User: What is the target, and where does the antibody sit?

Reply: The target is an acyl-CoA thioester hydrolase from the FCB group of bacteria. The antibody Fv sits on a patch of strands and loops rich in charged residues. All structures and binding outcomes here are computational predictions, not measurements.

User: Here is the target: MIKHIYKIRVRYSDTDQMRFVYHAKFFEYFEWARTELLRDYGLPYSEIERMGYLIPVLEAFARFKKPAYYDDLLRIETFMKEIPNLKFRLEYEVYRDVDDELVAEGYTEHVFLDAKTYKPVKPPEVFMNFVIENFKSCKNKRC

And the starting Fv: VH: QVQLTESGPGLVAPSQSLSITCTVSGFSLTKAAVHWVRQPPGKGLEWLVVIKADGEKYYNSALKSRLSISKDNSKSQVFLKMNSLQTDDTAMYYCARLGSDSYWGQGTTLTVSS VL: DIELTQSPATLSVTPGDSVSLSCRASQSISIKLHWYQQKSHESPRLLIKYANILMSGIPSRFSGSGSGTDFTLSINSVETEDFGMYFCQQAYTLPMTFGGGTKLEIK

Co-folded model of the target and the binder:
Amino acid sequence: MIKHIYKIRVRYSDTDQMRFVYHAKFFEYFEWARTELLRDYGLPYSEIERMGYLIPVLEAFARFKKPAYYDDLLRIETFMKEIPNLKFRLEYEVYRDVDDELVAEGYTEHVFLDAKTYKPVKPPEVFMNFVIENFKSCKNKRC
Amino acid sequence: QVQLTESGPGLVAPSQSLSITCTVSGFSLTKAAVHWVRQPPGKGLEWLVVIKADGEKYYNSALKSRLSISKDNSKSQVFLKMNSLQTDDTAMYYCARLGSDSYWGQGTTLTVSS
Amino acid sequence: DIELTQSPATLSVTPGDSVSLSCRASQSISIKLHWYQQKSHESPRLLIKYANILMSGIPSRFSGSGSGTDFTLSINSVETEDFGMYFCQQAYTLPMTFGGGTKLEIK
Repeated sequence: MIKHIYKIRVRYSDTDQMRFVYHAKFFEYFEWARTELLRDYGLPYSEIERMGYLIPVLEAFARFKKPAYYDDLLRIETFMKEIPNLKFRLEYEVYRDVDDELVAEGYTEHVFLDAKTYKPVKPPEVFMNFVIENFKSCKNKRC
Repeated sequence: QVQLTESGPGLVAPSQSLSITCTVSGFSLTKAAVHWVRQPPGKGLEWLVVIKADGEKYYNSALKSRLSISKDNSKSQVFLKMNSLQTDDTAMYYCARLGSDSYWGQGTTLTVSS
Repeated sequence: DIELTQSPATLSVTPGDSVSLSCRASQSISIKLHWYQQKSHESPRLLIKYANILMSGIPSRFSGSGSGTDFTLSINSVETEDFGMYFCQQAYTLPMTFGGGTKLEIK
């Protein structure tokens, strides 16, 4: 599987001073983590788009376990557990970094579209090569 | 149901090493940090060390040179070692989860005496 | 490491009195301050998390306030079951740290 870690600090705009993170913000956190995963593997969204592809979200899901508060450092662990065929799926686990408390979990599913026809296509060969090259046996239960 | 249970030697001579085991249930060590905290008789709580879910470790700065921590995720066990014991290391030793909910073992007493 | 200074070290009171316990941090810890109660021969019990959120099952006479560096635990009308030790703990960063404690004792 592929595993990626990204950290984000909860801001006032994600909450108010006396309340926790609004639940819809977690989909923004998933997007940020996914964007940084793709960037770290050399395929930022801008490069994929330059190659003539779009990557819409087909489905998004979140389950909320515990509140996150202003100024929490959130650790987002993003997983690709299966080598893609047509669709690819990312799974997310959001922890409070200081105590490892699971705050939220979820997934997103994606497909590549041809940017001209808007029809689904197989993932680009360069994307699949990066996935296969980095897809490795997990040494512990978290990978 | 989250549980933590400490087991240790009880009595140890000065200059020896301590080895204490924390056995956990109701959660995975791959998804939670486990902390060690001690309390000398009649005194306050002293945080010692944590092993995080990913195996990253953080130490009380004053004790870092004498402490080590490890875990076995498959056995649900966390291991604390402390070297060069002195009589002032006599304390109750707890393992705990210290998050938005708090879970503590019942503790195990260590006495360092000749 | 972030130091937490609790004051006073001891409070001697009569049941029915109202008291305030102070915890001061050596640097800002936002709202990331927890309060524990420890009775004789027991493990610590979490009373209040994140400065002011009362844990389930804790009587409403307990309350917490503060942010940044200065925090207060208040007990309105102390009952005989409240005597014991009280510790603050910061959960802002690692290494985590505890205050030295305040002993609440009967006068």

With each chain numbered sequentially, what does light-chain Y50N do?

Reply: Predicted binding is reduced, so the starting design remains the parent. The CDR-L2 tyrosine rests against target Y69 and hydrogen-bonds to target R96. Asparagine hardly reaches Y69 and loses the bond. Heavy-chain S100 bonds to R96 instead, apparently without compensating.

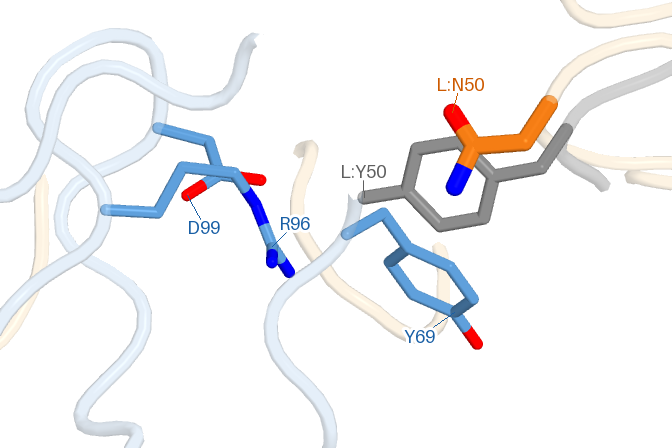
Light-chain Y50N near target Y69, R96 and D99, with the old side chain gray, the new one orange and target residues blue. These views use one predicted model apiece and draw its polar contacts as dashes; the text goes by what most predictions agree on, which may be fewer bonds.

User: What about heavy-chain L98V/G99L?

Reply: Predicted affinity is much lower. Both original CDR-H3 residues only graze target D99. The new leucine packs against it, but valine makes no lasting contact, and heavy-chain A53 loses its packing on target D100. These small changes do not fully explain the drop.

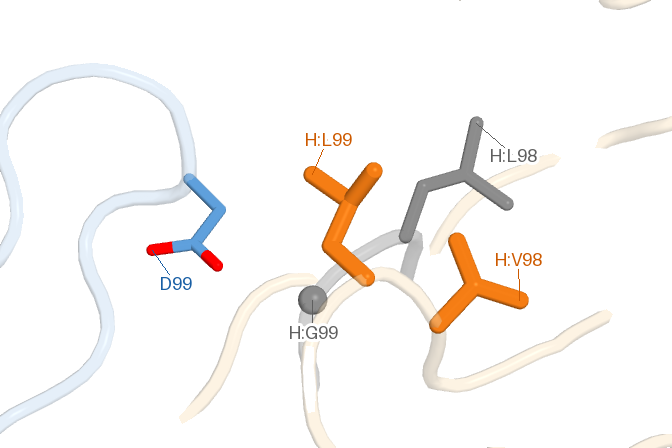
Heavy-chain L98V/G99L beside target D99.

User: And light-chain K32H?

Reply: Predicted binding is improved, and this mutant becomes the parent. In CDR-L1, histidine trades lysine's salt bridge to target D72 for a hydrogen bond and loses a bond to the target Y70 backbone. It still lies against target D71, which now also packs and hydrogen-bonds with light-chain Y92. Fit may matter more than charge here.

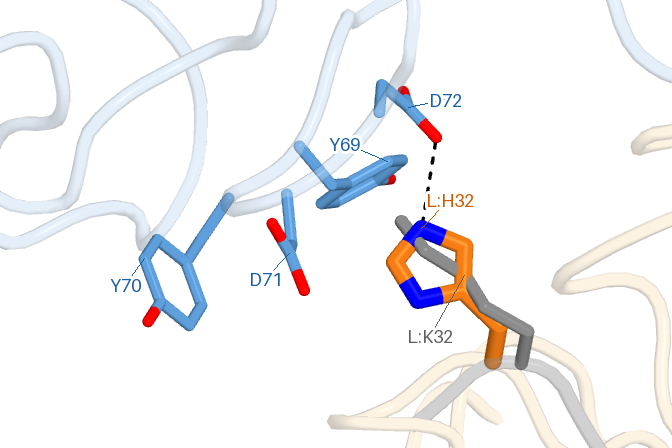
Light-chain K32H with target Y69, Y70, D71 and D72.

User: How about heavy-chain G99Y with light-chain S30G?

Reply: This mutant is predicted to bind far more weakly. Tyrosine packs against target D99 and E101, but glycine gives up serine's packing on target D71. Light-chain Y92 also lets go of D71, and light-chain H32 loses its bond to target D72. Those losses plausibly outweigh the gain.

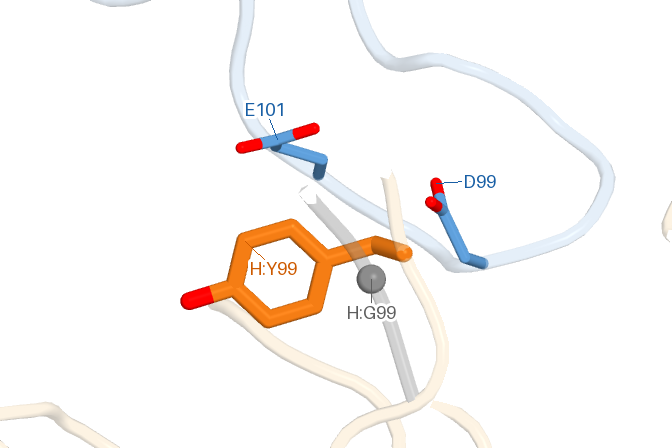
Heavy-chain G99Y beside target D99 and E101.

User: Heavy-chain G99A with light-chain L94M?

Reply: The pair is expected to hurt. Alanine adds contact with target D99 and E101, and methionine in CDR-L3 meets target V98 as leucine does. Heavy-chain A33 loses its packing on target D100, but neither mutation can be singled out.

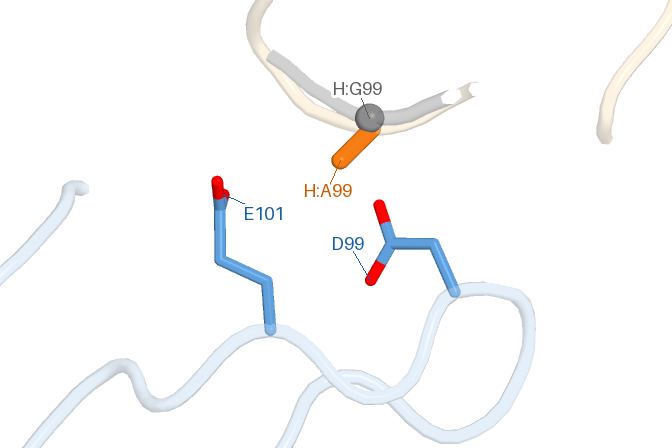
Heavy-chain G99A beside target D99 and E101.

User: What happens with heavy-chain S100H and light-chain H32Y?

Reply: Predicted binding is sharply reduced. The new histidine keeps only one of serine's two hydrogen bonds to target E101, while tyrosine bonds to target D72 and R96. The antibody shifts, and target D100 loses its contacts with heavy-chain A33 and K52, including a salt bridge. The larger rings may not fit the parent's pose.

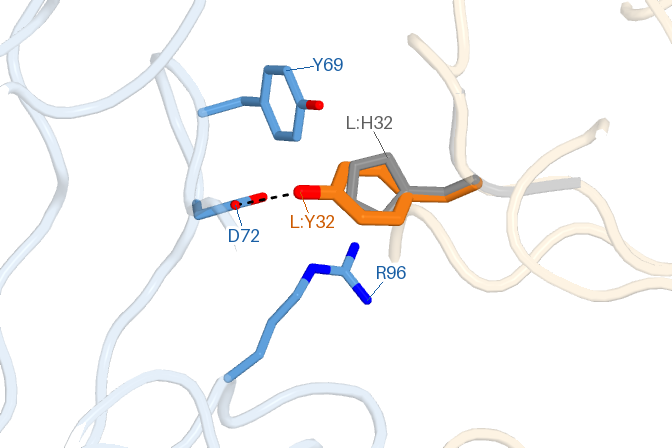
Light-chain H32Y near target Y69, D72 and R96, with the parent overlaid on the new pose.

User: And heavy-chain A32S/A53K?

Reply: This is a better predicted binder, so both mutations carry forward. In CDR-H2, lysine keeps alanine's backbone bond to target D100, packs against target Y95 and D100, and forms a salt bridge with target E77. Neighboring heavy-chain D54 gains one with target K3. These gains seem to outweigh placing lysine near the positive target K3 and R75. Serine in CDR-H1, like alanine, only skims D100, though its contribution is not isolated.

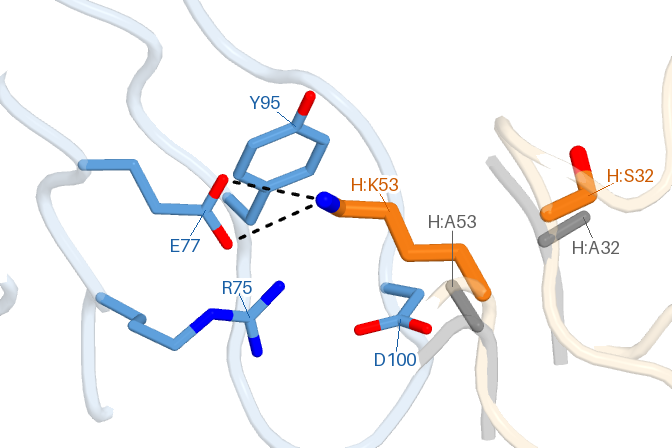
Heavy-chain A32S/A53K with target R75, E77, Y95 and D100.

User: What does heavy-chain G99K/D101Q do?

Reply: Predicted binding is essentially unchanged, and the parent stays. Lysine adds packing against target D99 and E101, while glutamine forfeits aspartate's salt bridge to target K66. The effects may cancel, or both may be small.

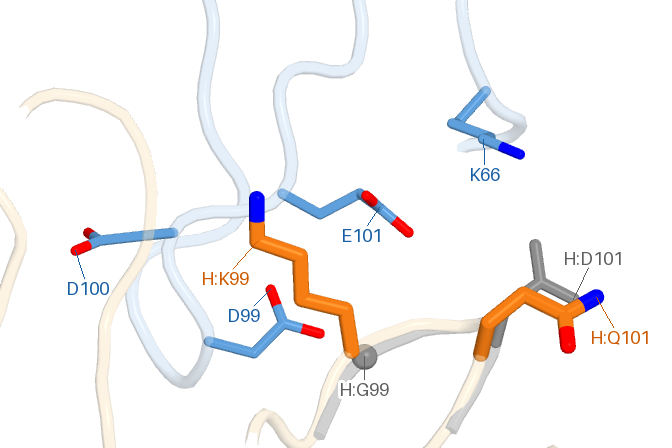
Heavy-chain G99K/D101Q with target K66, D99, D100 and E101.

User: Heavy-chain G99Q with light-chain T93I?

Reply: Predicted affinity is higher, making this the new parent. Glutamine packs against target D99 and E101 and, unlike the earlier replacements, hydrogen-bonds to the D99 backbone. Heavy-chain K31 also regains a salt bridge with target E93. Isoleucine, like threonine, just brushes target V98, so glutamine is the likelier contributor, although the pairing leaves that unproven.

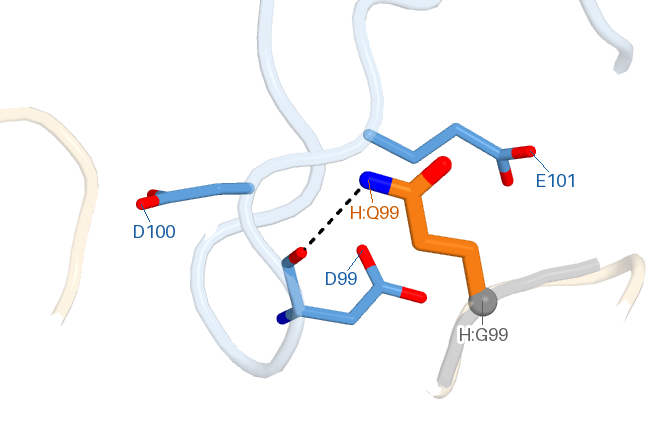
Heavy-chain G99Q with target D99, D100 and E101.

User: How does heavy-chain K53Q/Q99G fare?

Reply: It is a poorer predicted binder. Glutamine at 53 preserves the packing but offers target E77 a hydrogen bond instead of a salt bridge, and heavy-chain D54 loses its bridge to target K3. Glycine removes the bond to the target D99 backbone. Either mutation could be responsible.

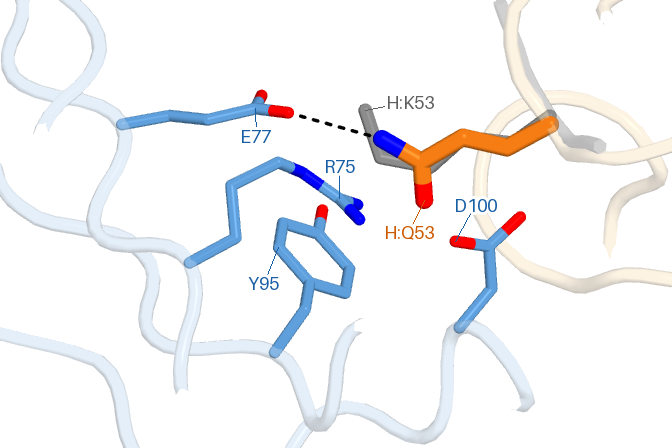
Heavy-chain K53Q with target R75, E77, Y95 and D100.

User: And heavy-chain S100G with light-chain I31V?

Reply: Predicted affinity is lower. Glycine loses both hydrogen bonds to target E101, and the shorter valine scarcely reaches target R19, where isoleucine packs. The bridge from heavy-chain K31 to target E93 also disappears.

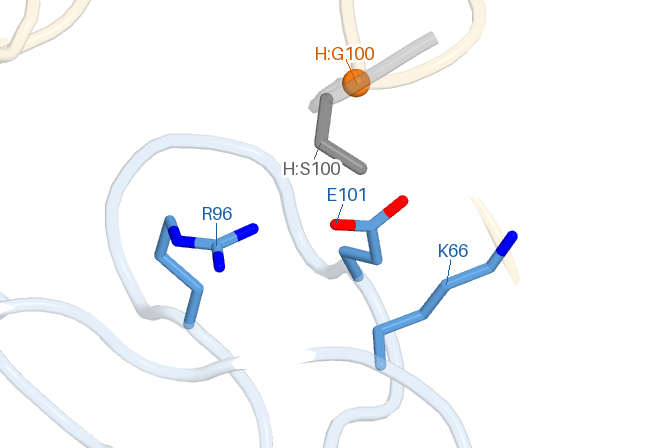
Heavy-chain S100G near target K66, R96 and E101.

User: What about heavy-chain Q99G with light-chain H32K?

Reply: Together these reversions are expected to hurt. Lysine recovers its bridge to target D72 and its bond to target Y70. However, the bond to the target D99 backbone goes, light-chain Y92 leaves target D71, and heavy-chain K31 loses its bridge. This agrees with the earlier preference for histidine.

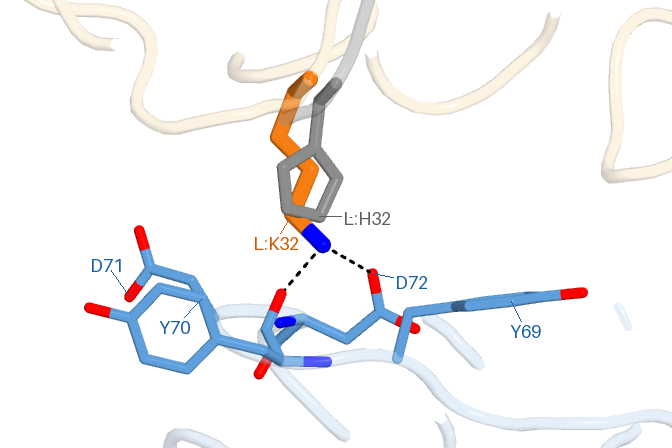
Light-chain H32K with target Y69, Y70, D71 and D72.

User: Heavy-chain D54Y with light-chain S30T?

Reply: Predicted binding is about the same, so neither is kept. Tyrosine packs and hydrogen-bonds with target K3 and E77, replacing both aspartate's attraction to K3 and its likely repulsion from E77. Threonine packs against target Y70 and D71 but lacks serine's bond to D71. The trades may balance.

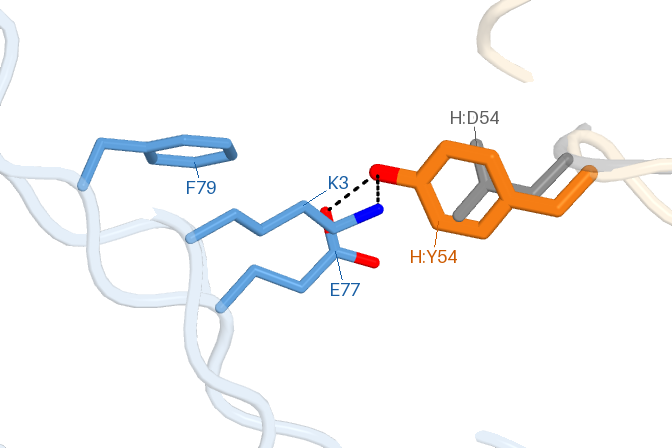
Heavy-chain D54Y with target K3, E77 and F79.

User: How about heavy-chain S32W with light-chain S30G?

Reply: The mutant is predicted to bind more weakly. Tryptophan finds no stable target contact, and glycine loses the bond and packing with target D71. Heavy-chain K31 and K52 also lose their bridges to target E93 and D100, respectively.

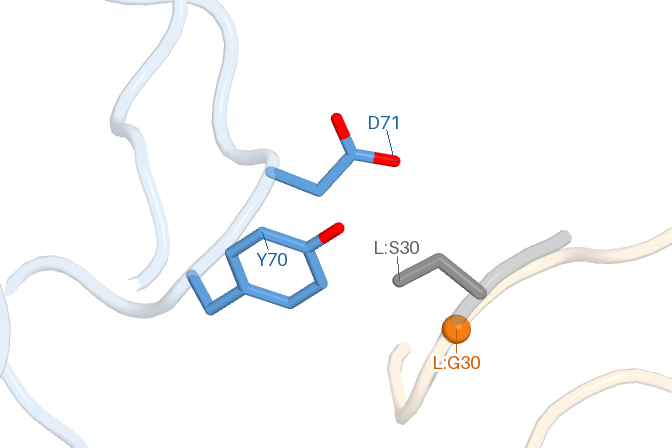
Light-chain S30G beside target Y70 and D71.

User: And heavy-chain L98Q with light-chain L94Y?

Reply: Predicted binding is reduced. Glutamine, like leucine, hardly meets target D99, while tyrosine keeps the packing on target V98 and adds a bond to its backbone. Other hydrogen bonds form, but light-chain S30 and I31 lose packing and heavy-chain K31 loses its bridge. These mixed changes give no clear explanation.

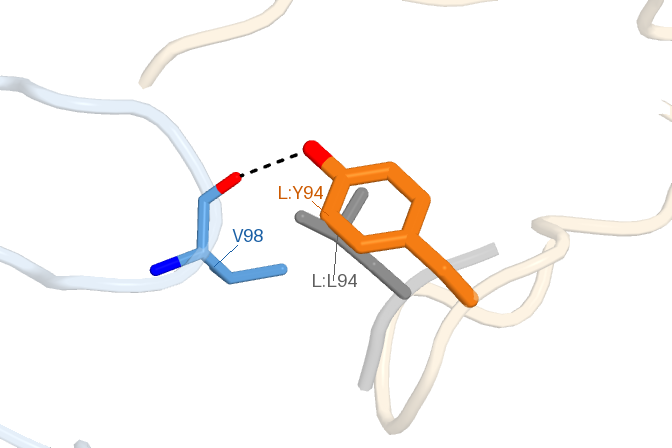
Light-chain L94Y beside target V98.

User: Which design is best overall?

Reply: The one carrying heavy-chain A32S/A53K/G99Q and light-chain K32H/T93I. It is a far better predicted binder than the start, with a confidently modelled interface.

Its sequence is: VH: QVQLTESGPGLVAPSQSLSITCTVSGFSLTKSAVHWVRQPPGKGLEWLVVIKKDGEKYYNSALKSRLSISKDNSKSQVFLKMNSLQTDDTAMYYCARLQSDSYWGQGTTLTVSS VL: DIELTQSPATLSVTPGDSVSLSCRASQSISIHLHWYQQKSHESPRLLIKYANILMSGIPSRFSGSGSGTDFTLSINSVETEDFGMYFCQQAYILPMTFGGGTKLEIK

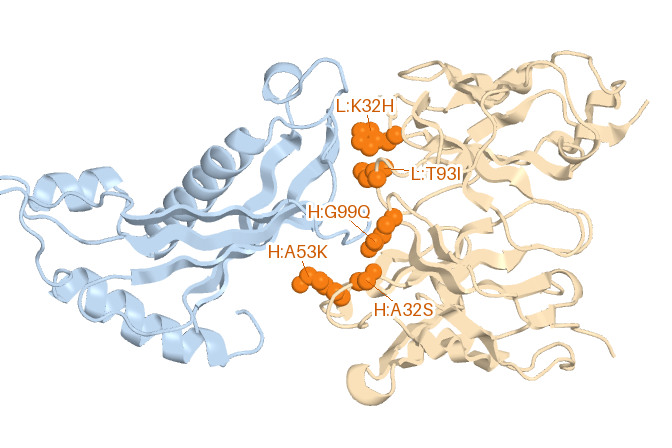
The final complex, with the target pale blue, the antibody pale orange and the mutated side chains as orange spheres.

User: What does this target want from a binder?

Reply: The predictions favor well-placed polar side chains around its acidic residues. On the heavy chain, that means lysines at 31, 52 and 53 for target E93, D97, D100 and E77, glutamine at 99 for the target D99 backbone, and serine at 100 for target E101. Heavy-chain 54 and 101 appear more tolerant.

On the light chain, they favor S30, H32 and Y92 around target D71 and D72, tyrosine at 50 against target Y69 and R96, and aliphatic I31 and L94 against target R19 and V98.

They disfavor shrinking light-chain Y50, trimming the bonding serines to glycine, replacing heavy-chain L98, and adding bulkier rings at position 32 of either chain or at heavy-chain 99 and 100. Only light-chain Y50N and K32H are assessed alone, so the other preferences are inferred from paired mutations and modelled contacts.